Engineer: An aspartate closes the target's chain, placing an acid at the very end of the sequence, near a patch of aromatic helix residues and a polar loop. The protein is an antirestriction protein from Gammaproteobacteria, possibly just one domain of it, and the binder is a nanobody, numbered sequentially along its chain.

Target: MSITRKIVEGKSRTGILPRYIGNQFMHFEQMIYGYANHFVEGYQGGFWKFYSLSNEGFYMSLDSDKEFTFANPDNYFSESMDADTMSIIINLYVYNHLAFKYEHQNSVASARFTKLYLHLNDYATEHPNAATIFRAID

Starting nanobody: QVQLQESGGGLVQPGGSLRLSCAASGFIFSLFGMRWYRQAPGEEREFVAFISRSGSKTNYADSVKGRFTISRDNGKNTLYLQMNSLKPEDTAVYFCVASLYFPVESWGQGTQVTVSS

Computed backbone of the complex, before any changes:
């Protein structure tokens, strides 16, 4: 079955992060920005859209028409891509990080981030830029 | 708690072979890229090889290309380094390294490899 994406706009944005991310939502949001600052060449902030997925997934996506270079020397990856593709990679990195961080500290939080990772990962397999995404997270 | 335990080091003659192993526990091994580093006495730690979480991507330092092969068995939570055509310059302590999440890495204790005639 295809996984569909819905933008969360206007008043619907209120409360959406706590709903999907739980009590760690402020930390999650700051990590998204921190990962973008670290991995994305030329990133200078901006407005991030919220996307809900039909499989109960969620991700933040930078609202930009620019192309960005995402570079992670740790796995020998450096490619230019659109903002949405870059954003999906960042969300996957952050979900993985938080799932690991809370594994022995807060099992409920860890399970939540694991589920969010898996749902976004499933969406990414259907994405037009799937090959780029999976090279970046490998 | 993350644990990485190297084994398989030893004394070998030039031209010989050794296979290093790194047993991993305390994390989901298949979700992380892995590396080997080495450190000779009085020198800084030197990158040797990288393998991605799936094993589909590898990278090697120029000094070991064609002689060393990194591999992993995600079913056994084990990382390997096959070292062939060993040279005295390969003498070092070899470390298994897990790239957990930016900027955190976890390092093993190391295993000594000595290549001497």
């Amino acid at each position: 079955m295809s996984i569909t994406r819905k933008i969360v706009e206007g008043k619907s944005r209120t409360g959406i992060l706590p709903r999907y991310i739980g009590n760690q939502f402020m930390h999650f949001e700051q990590m998204i920005y921190g990962y973008a600052n670290h991995f994305v060449e030329g990133y200078q902030g901006g407005f991030w859209k919220f996307y809900s997925l039909s499989n109960e997934g969620f991700y933040m996506s930078l609202d930009s028409d620019k192309e960005f270079t995402f570079a992670n020397p740790d796995n020998y990856f450096s490619e230019s891509m659109d903002a949405d593709t870059m954003s999906i990679i960042i969300n996957l990195y952050v979900y993985n990080h938080l799932a690991f961080k809370y594994e022995h500290q807060n099992s409920v939080a860890s399970a939540r981030f694991t589920k969010l990772y898996l749902h976004l990962n499933d969406y990414a397999t259907e994405h037009p830029n799937a090959a780029t995404i999976f090279r970046a997270i490998d | 708690q993350v644990q990485l335990q190297e084994s398989g080091g030893g004394l070998v003659q030039p031209g010989g072979s050794l296979r290093l192993s790194c047993a991993a526990s305390g994390f989901i091994f298949s979700l992380f890229g892995m590396r080997w580093y080495r450190q000779a006495p009085g020198e800084e730690r030197e990158f040797v090889a990288f393998i991605s979480r799936s094993g589909s991507k590898t990278n090697y330092a120029d000094s070991v290309k064609g002689r060393f092969t990194i591999s992993r068995d995600n079913g056994k939570n084990t990382l390997y380094l096959q070292m062939n055509s060993l040279k005295p310059e390969d003498t070092a302590v070899y470390f298994c390294v897990a790239s957990l999440y930016f900027p955190v890495e976890s390092w093993g204790q190391g295993t000594q490899v000595t290549v001497s005639s």

Analyst: Every structure and binding effect here comes from computation, not measurement. The starting nanobody has no reliable modelled position on the target. It is our first reference, meaning the best design so far, on which each mutant is built.

Engineer: What happens with Y101F and F102Q in the binder's CDR3?

Analyst: Predicted binding is reduced. One position loses a hydroxyl and the other trades a ring for an amide, but neither design settles into place, so no contacts can explain it.

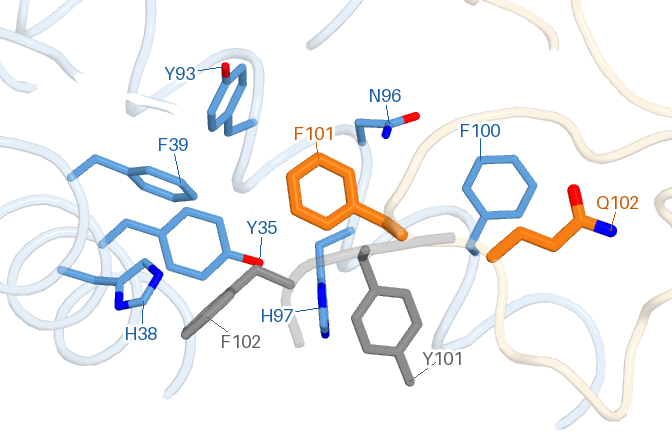
Y101F and F102Q near target Y35, H38, F39 and H97, with old side chains in gray, new ones in orange and target residues in blue. Throughout, dashed lines are the polar contacts of just the one model drawn; the description keeps to bonds found in a majority of the models.

Engineer: And S54V, in CDR2?

Analyst: That mutant is expected to be a weaker binder. Valine cannot make serine's side-chain hydrogen bonds, though the placement is too uncertain to say whether that matters.

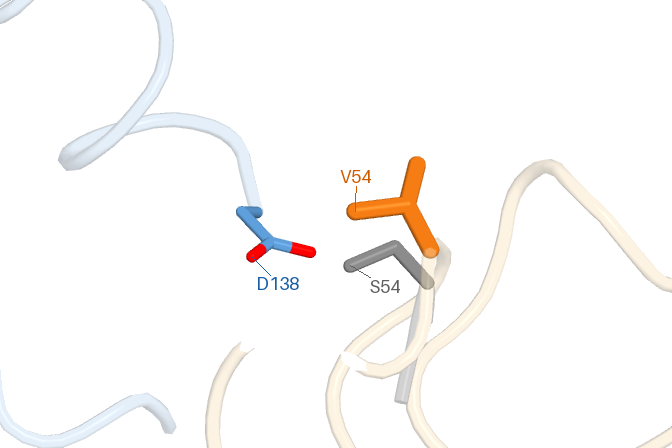
S54V beside target D138.

Engineer: What about L100V with Y101K, in CDR3?

Analyst: The pair is predicted to diminish binding. It shortens one hydrophobic side chain and replaces a ring with a charge. There is still no dependable pose, and the two effects cannot be separated.

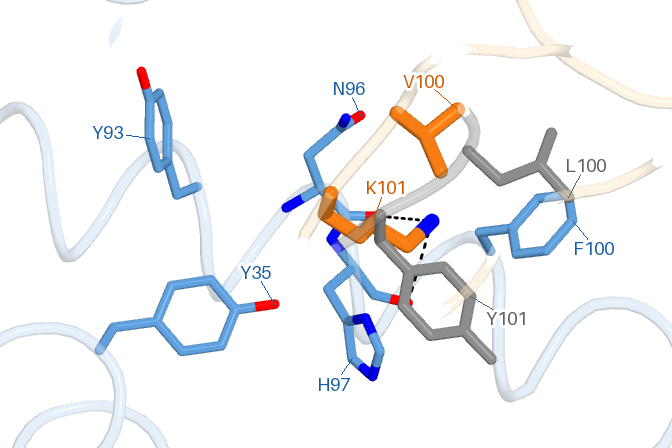
L100V and Y101K with target Y93, N96, H97 and F100.

Engineer: How does L31N in CDR1 fare together with F102Y in CDR3?

Analyst: Predicted binding is improved, and a defined pose emerges. Binder N31 hydrogen-bonds to target N96, a natural pairing of amides, while binder Y102 rests against the rings of target H38 and F39. Either change could be responsible, and both enter the reference.

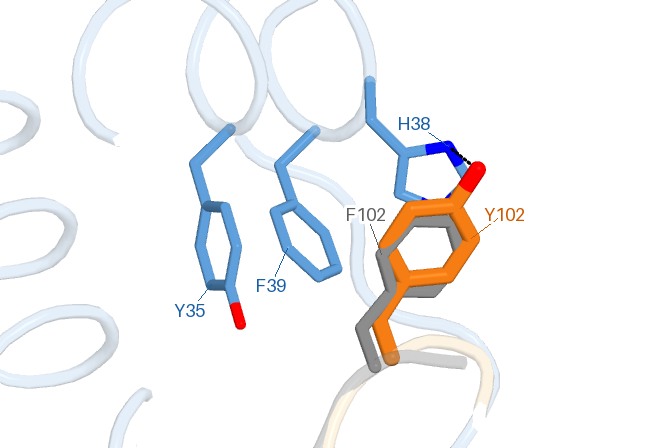
F102Y with target Y35, H38 and F39.

Engineer: What does L100I do in that background?

Analyst: Predicted binding is essentially unchanged. Leucine and isoleucine both lie against target F100, which seems to accept either shape. Binder G26 gains a backbone hydrogen bond to target H104, and binder Y102 reaches target Y35, with no net benefit. Leucine stays.

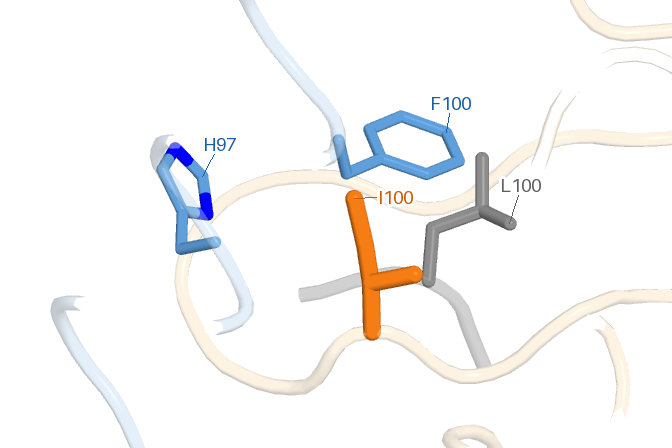
L100I with target H97 and F100.

Engineer: And V104Y, further along CDR3?

Analyst: This mutant is predicted to bind about as well as the reference. Neither side chain makes lasting contact with the target, so the added ring apparently has nothing to offer. Valine remains.

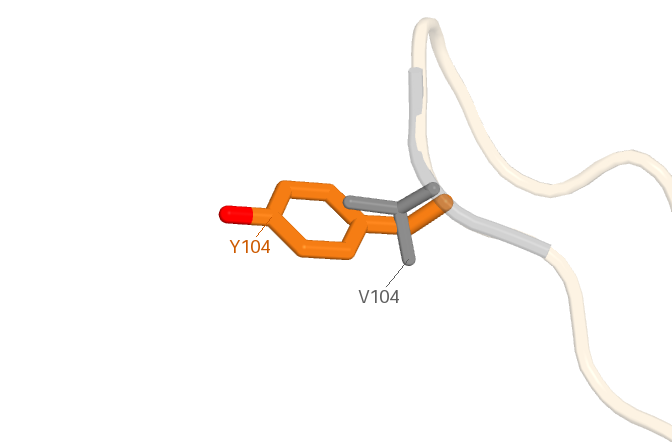
V104Y, with no target residue close enough to be drawn.

Engineer: What follows from F32K in CDR1?

Analyst: Predicted binding is about the same. The binder's phenylalanine sits against target F100, whereas lysine only grazes that ring and target N96. Binder R53 picks up contact with target I137, which may compensate. The reference keeps F32.

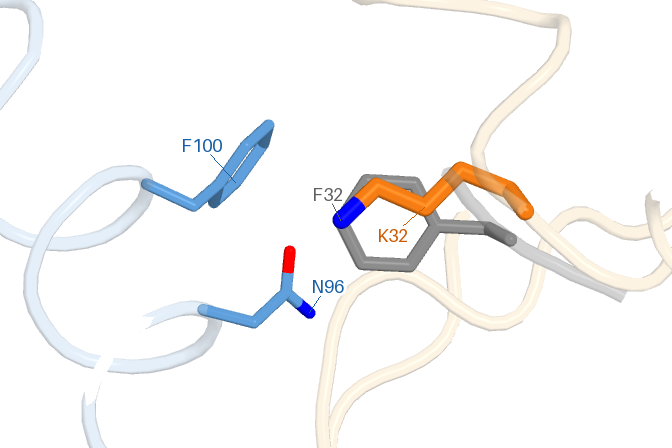
F32K with target N96 and F100.

Engineer: How about Y101L?

Analyst: It is expected to be a much weaker binder. Binder Y101 leans on target H97, and with leucine the whole pose becomes unreliable. Hydrophobicity alone seems insufficient here, perhaps because leucine has neither a flat face nor a polar group.

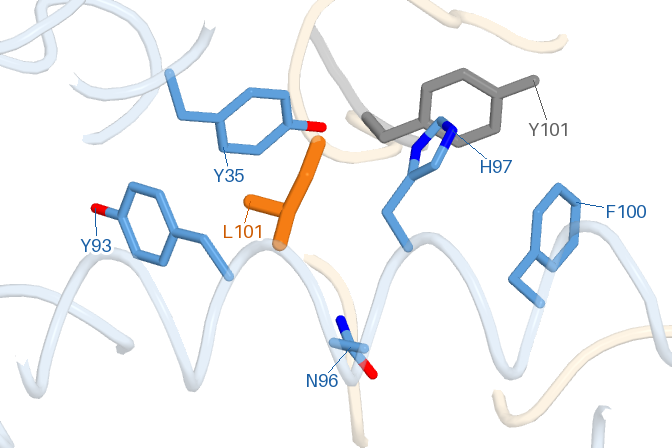
Y101L among target Y35, Y93, N96, H97 and F100.

Engineer: What is the effect of G33Y in CDR1?

Analyst: It is predicted to boost binding greatly. Glycine makes no persistent contact, while tyrosine hydrogen-bonds to target N72 and N75 and fits against target D74, N75 and the terminal D138. A large ring with a polar tip probably suits this spot because it fills space while satisfying nearby amides. Y33 joins the reference.

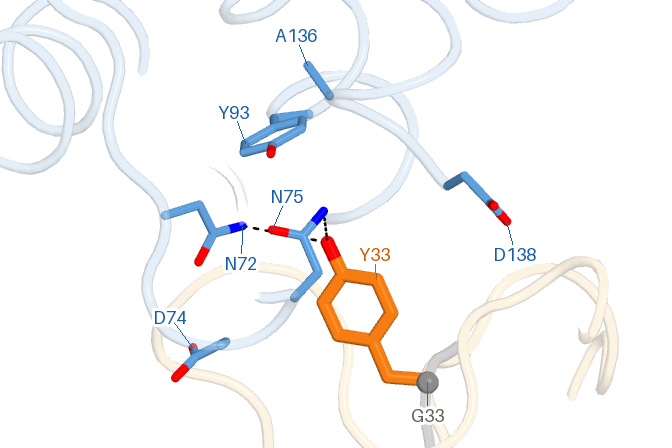
G33Y with target N72, D74, N75 and D138.

Engineer: Suppose N31D comes with L100K?

Analyst: The mutant is predicted to bind worse. Binder N31 hydrogen-bonds to target N96, but aspartate, lacking the amide's donor group, only brushes it. The new lysine bonds to N96 and keeps leucine's contact with target F100, while binder Y33 loses its bond to target N72. Neither change can be blamed alone, and neither is kept.

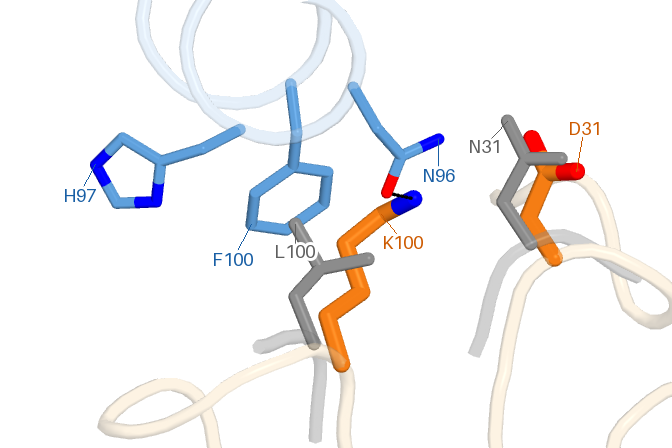
N31D and L100K with target N96, H97 and F100.

Engineer: And N31L by itself, restoring the starting residue?

Analyst: Predicted binding is reduced. Leucine still touches target N96 but cannot hydrogen-bond to it. Binder L100 also loses contact with N96, and the backbone of binder Y102 loses a bond to target Y35. This isolates a benefit of asparagine, plausibly its amide pairing, so N31 stays.

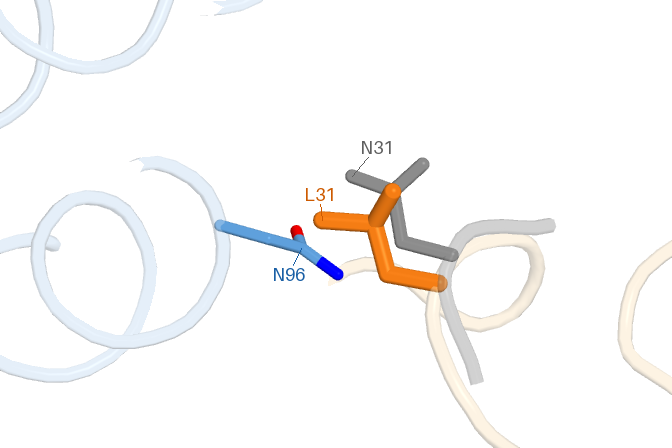
N31L beside target N96.

Engineer: What about R35I at the end of CDR1, with S56D in CDR2?

Analyst: Together they are predicted to diminish binding sharply, and no trustworthy pose remains. In the reference, binder R35 hydrogen-bonds to the backbone of target D74, and binder S56 to target D138. Isoleucine cannot replace the first bond, and aspartate would set one acid against another. Either could be damaging, and both are dropped.

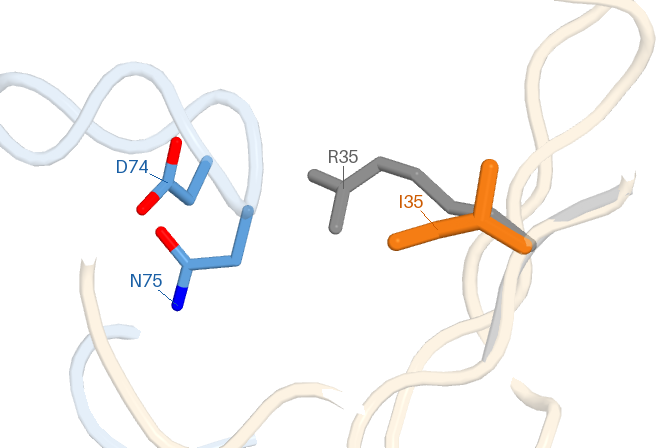
R35I, laid onto the earlier design's pose, with target D74 and N75.

Engineer: How does V104Q compare with the reference?

Analyst: It is predicted to bind worse. Binder V104 now sits against target F100, which it did not when tyrosine was tried. Glutamine gives up that hydrophobic contact, and a new one between binder Y102 and target Y35 apparently cannot offset the loss. Valine is retained.

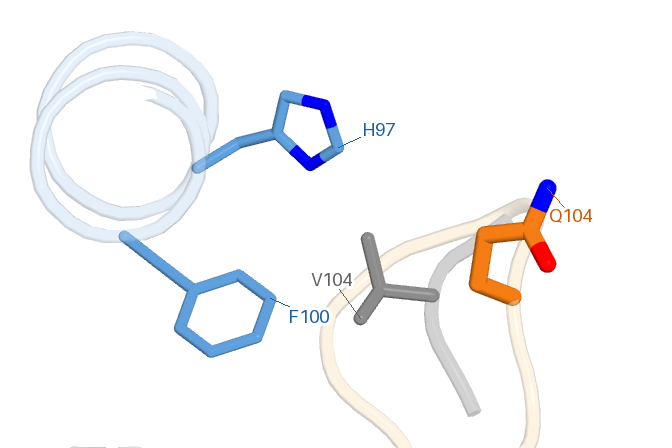
V104Q with target H97 and F100.

Engineer: And P103G, in CDR3?

Analyst: This mutant is expected to be a stronger binder, and it becomes the reference. The contacts don't explain why. Proline only skims target Y35 and H97, and glycine holds no contact. Binder Y33 even loses its bond to target N72, binder L100 its contact with target N96, and binder Y102 its backbone bond to target Y35. A freer backbone might let the loop sit more comfortably.

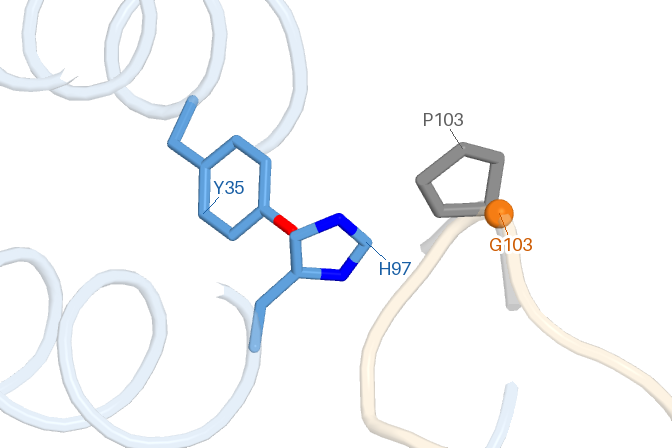
P103G with target Y35 and H97.

Engineer: What comes of G26V in CDR1?

Analyst: Predicted binding is reduced, so glycine stays. Binder G26 lightly touches target E103 and H104, while valine makes no stable contact, although binder Y33 regains its bond to target N72. A branched side chain may restrict the backbone, but the contacts say little.

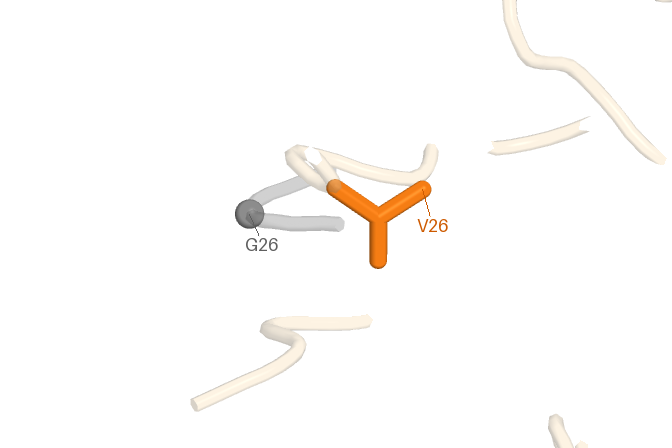
G26V, with no target residue near enough to be shown.

Engineer: How do R35S and Y102E work out?

Analyst: The mutant is predicted to bind far worse and is set aside. Serine lacks arginine's reach to the backbone of target D74. Binder Y102 lies against target Y35, H38 and F39, and glutamate keeps only H38, while adding a backbone bond to target D74. Binder Y101 also loses its hold on target N96 and I137. Both mutants lacking binder R35 suffer heavily in the predictions, but each carries a second change.

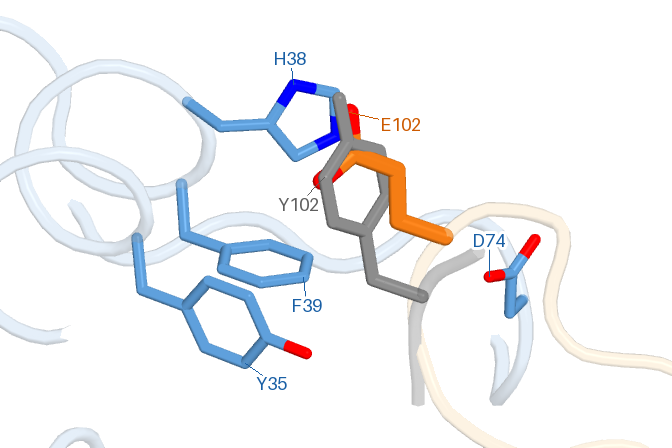
Y102E with target Y35, H38, F39 and D74.

Engineer: And Y101N?

Analyst: It is predicted to bind better and is adopted. The tyrosine by now contacts target Y93, N96 and I137, and bonds to the I137 backbone. Asparagine keeps Y93, adds target F39 and hydrogen-bonds to target N72. Binder Y102 lets go of F39 but gains a backbone bond to target D74. Leucine, of similar size, lowered predicted binding in an earlier background, so the polar group probably matters more than bulk.

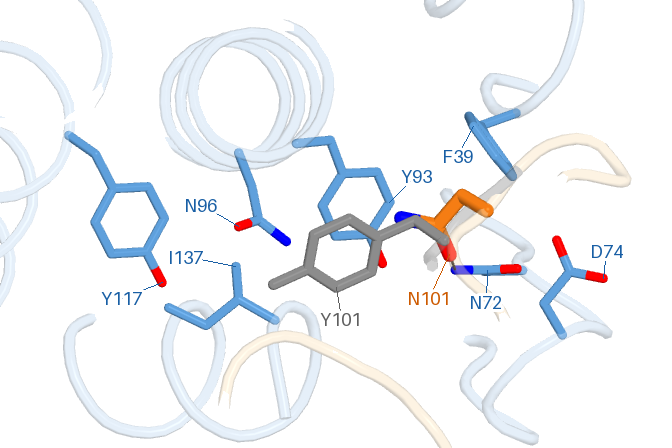
Y101N with target F39, N72, Y93, N96 and I137.

Engineer: Which design is best overall?

Analyst: The one carrying L31N, G33Y, Y101N, F102Y and P103G. It has a confidently modelled interface and is expected to be a far stronger binder than the start.

Final nanobody: QVQLQESGGGLVQPGGSLRLSCAASGFIFSNFYMRWYRQAPGEEREFVAFISRSGSKTNYADSVKGRFTISRDNGKNTLYLQMNSLKPEDTAVYFCVASLNYGVESWGQGTQVTVSS

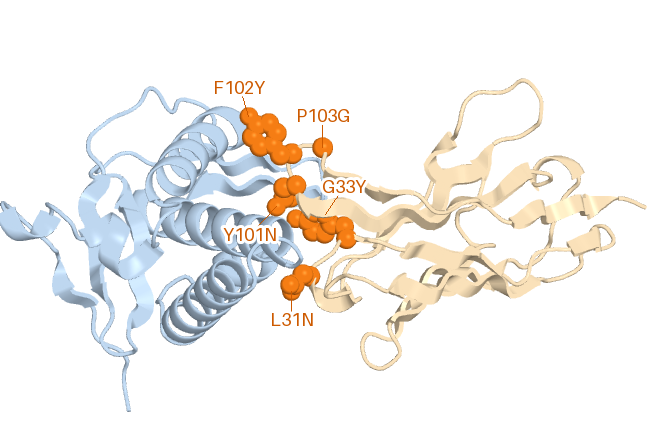
The whole final complex, with the target in pale blue, the binder in pale orange and side chains that differ from the start as orange spheres.

Engineer: So what does this target want from a binder?

Analyst: The predictions favor hydrogen-bonding groups at its loop and chain end, and rings or hydrophobic side chains along its helices. The best-supported choices are tyrosine at binder 33, against target D74, N75 and D138, asparagine at binder 31, facing target N96, and asparagine at binder 101, reaching target N72. Glycine is favored at binder 26 and 103, for less clear reasons.

Binder V2, F32, L100 and V104 gather around target F100, with some latitude at 32 and 100, while binder Y102 covers target Y35 and H38. Binder R35 reaches the backbone of target D74, and binder S52, R53, S54 and S56 surround target D138 with hydrogen bonds. Binder F50, K57 and N59 engage target N75 and Y76, though they are never varied.

The predictions argue against leucine at binder 31 or 101, glutamine at 104 and valine at 26. With less certainty, since those changes come in pairs, they also discourage removing binder R35 or placing an acid at binder 31, 56 or 102.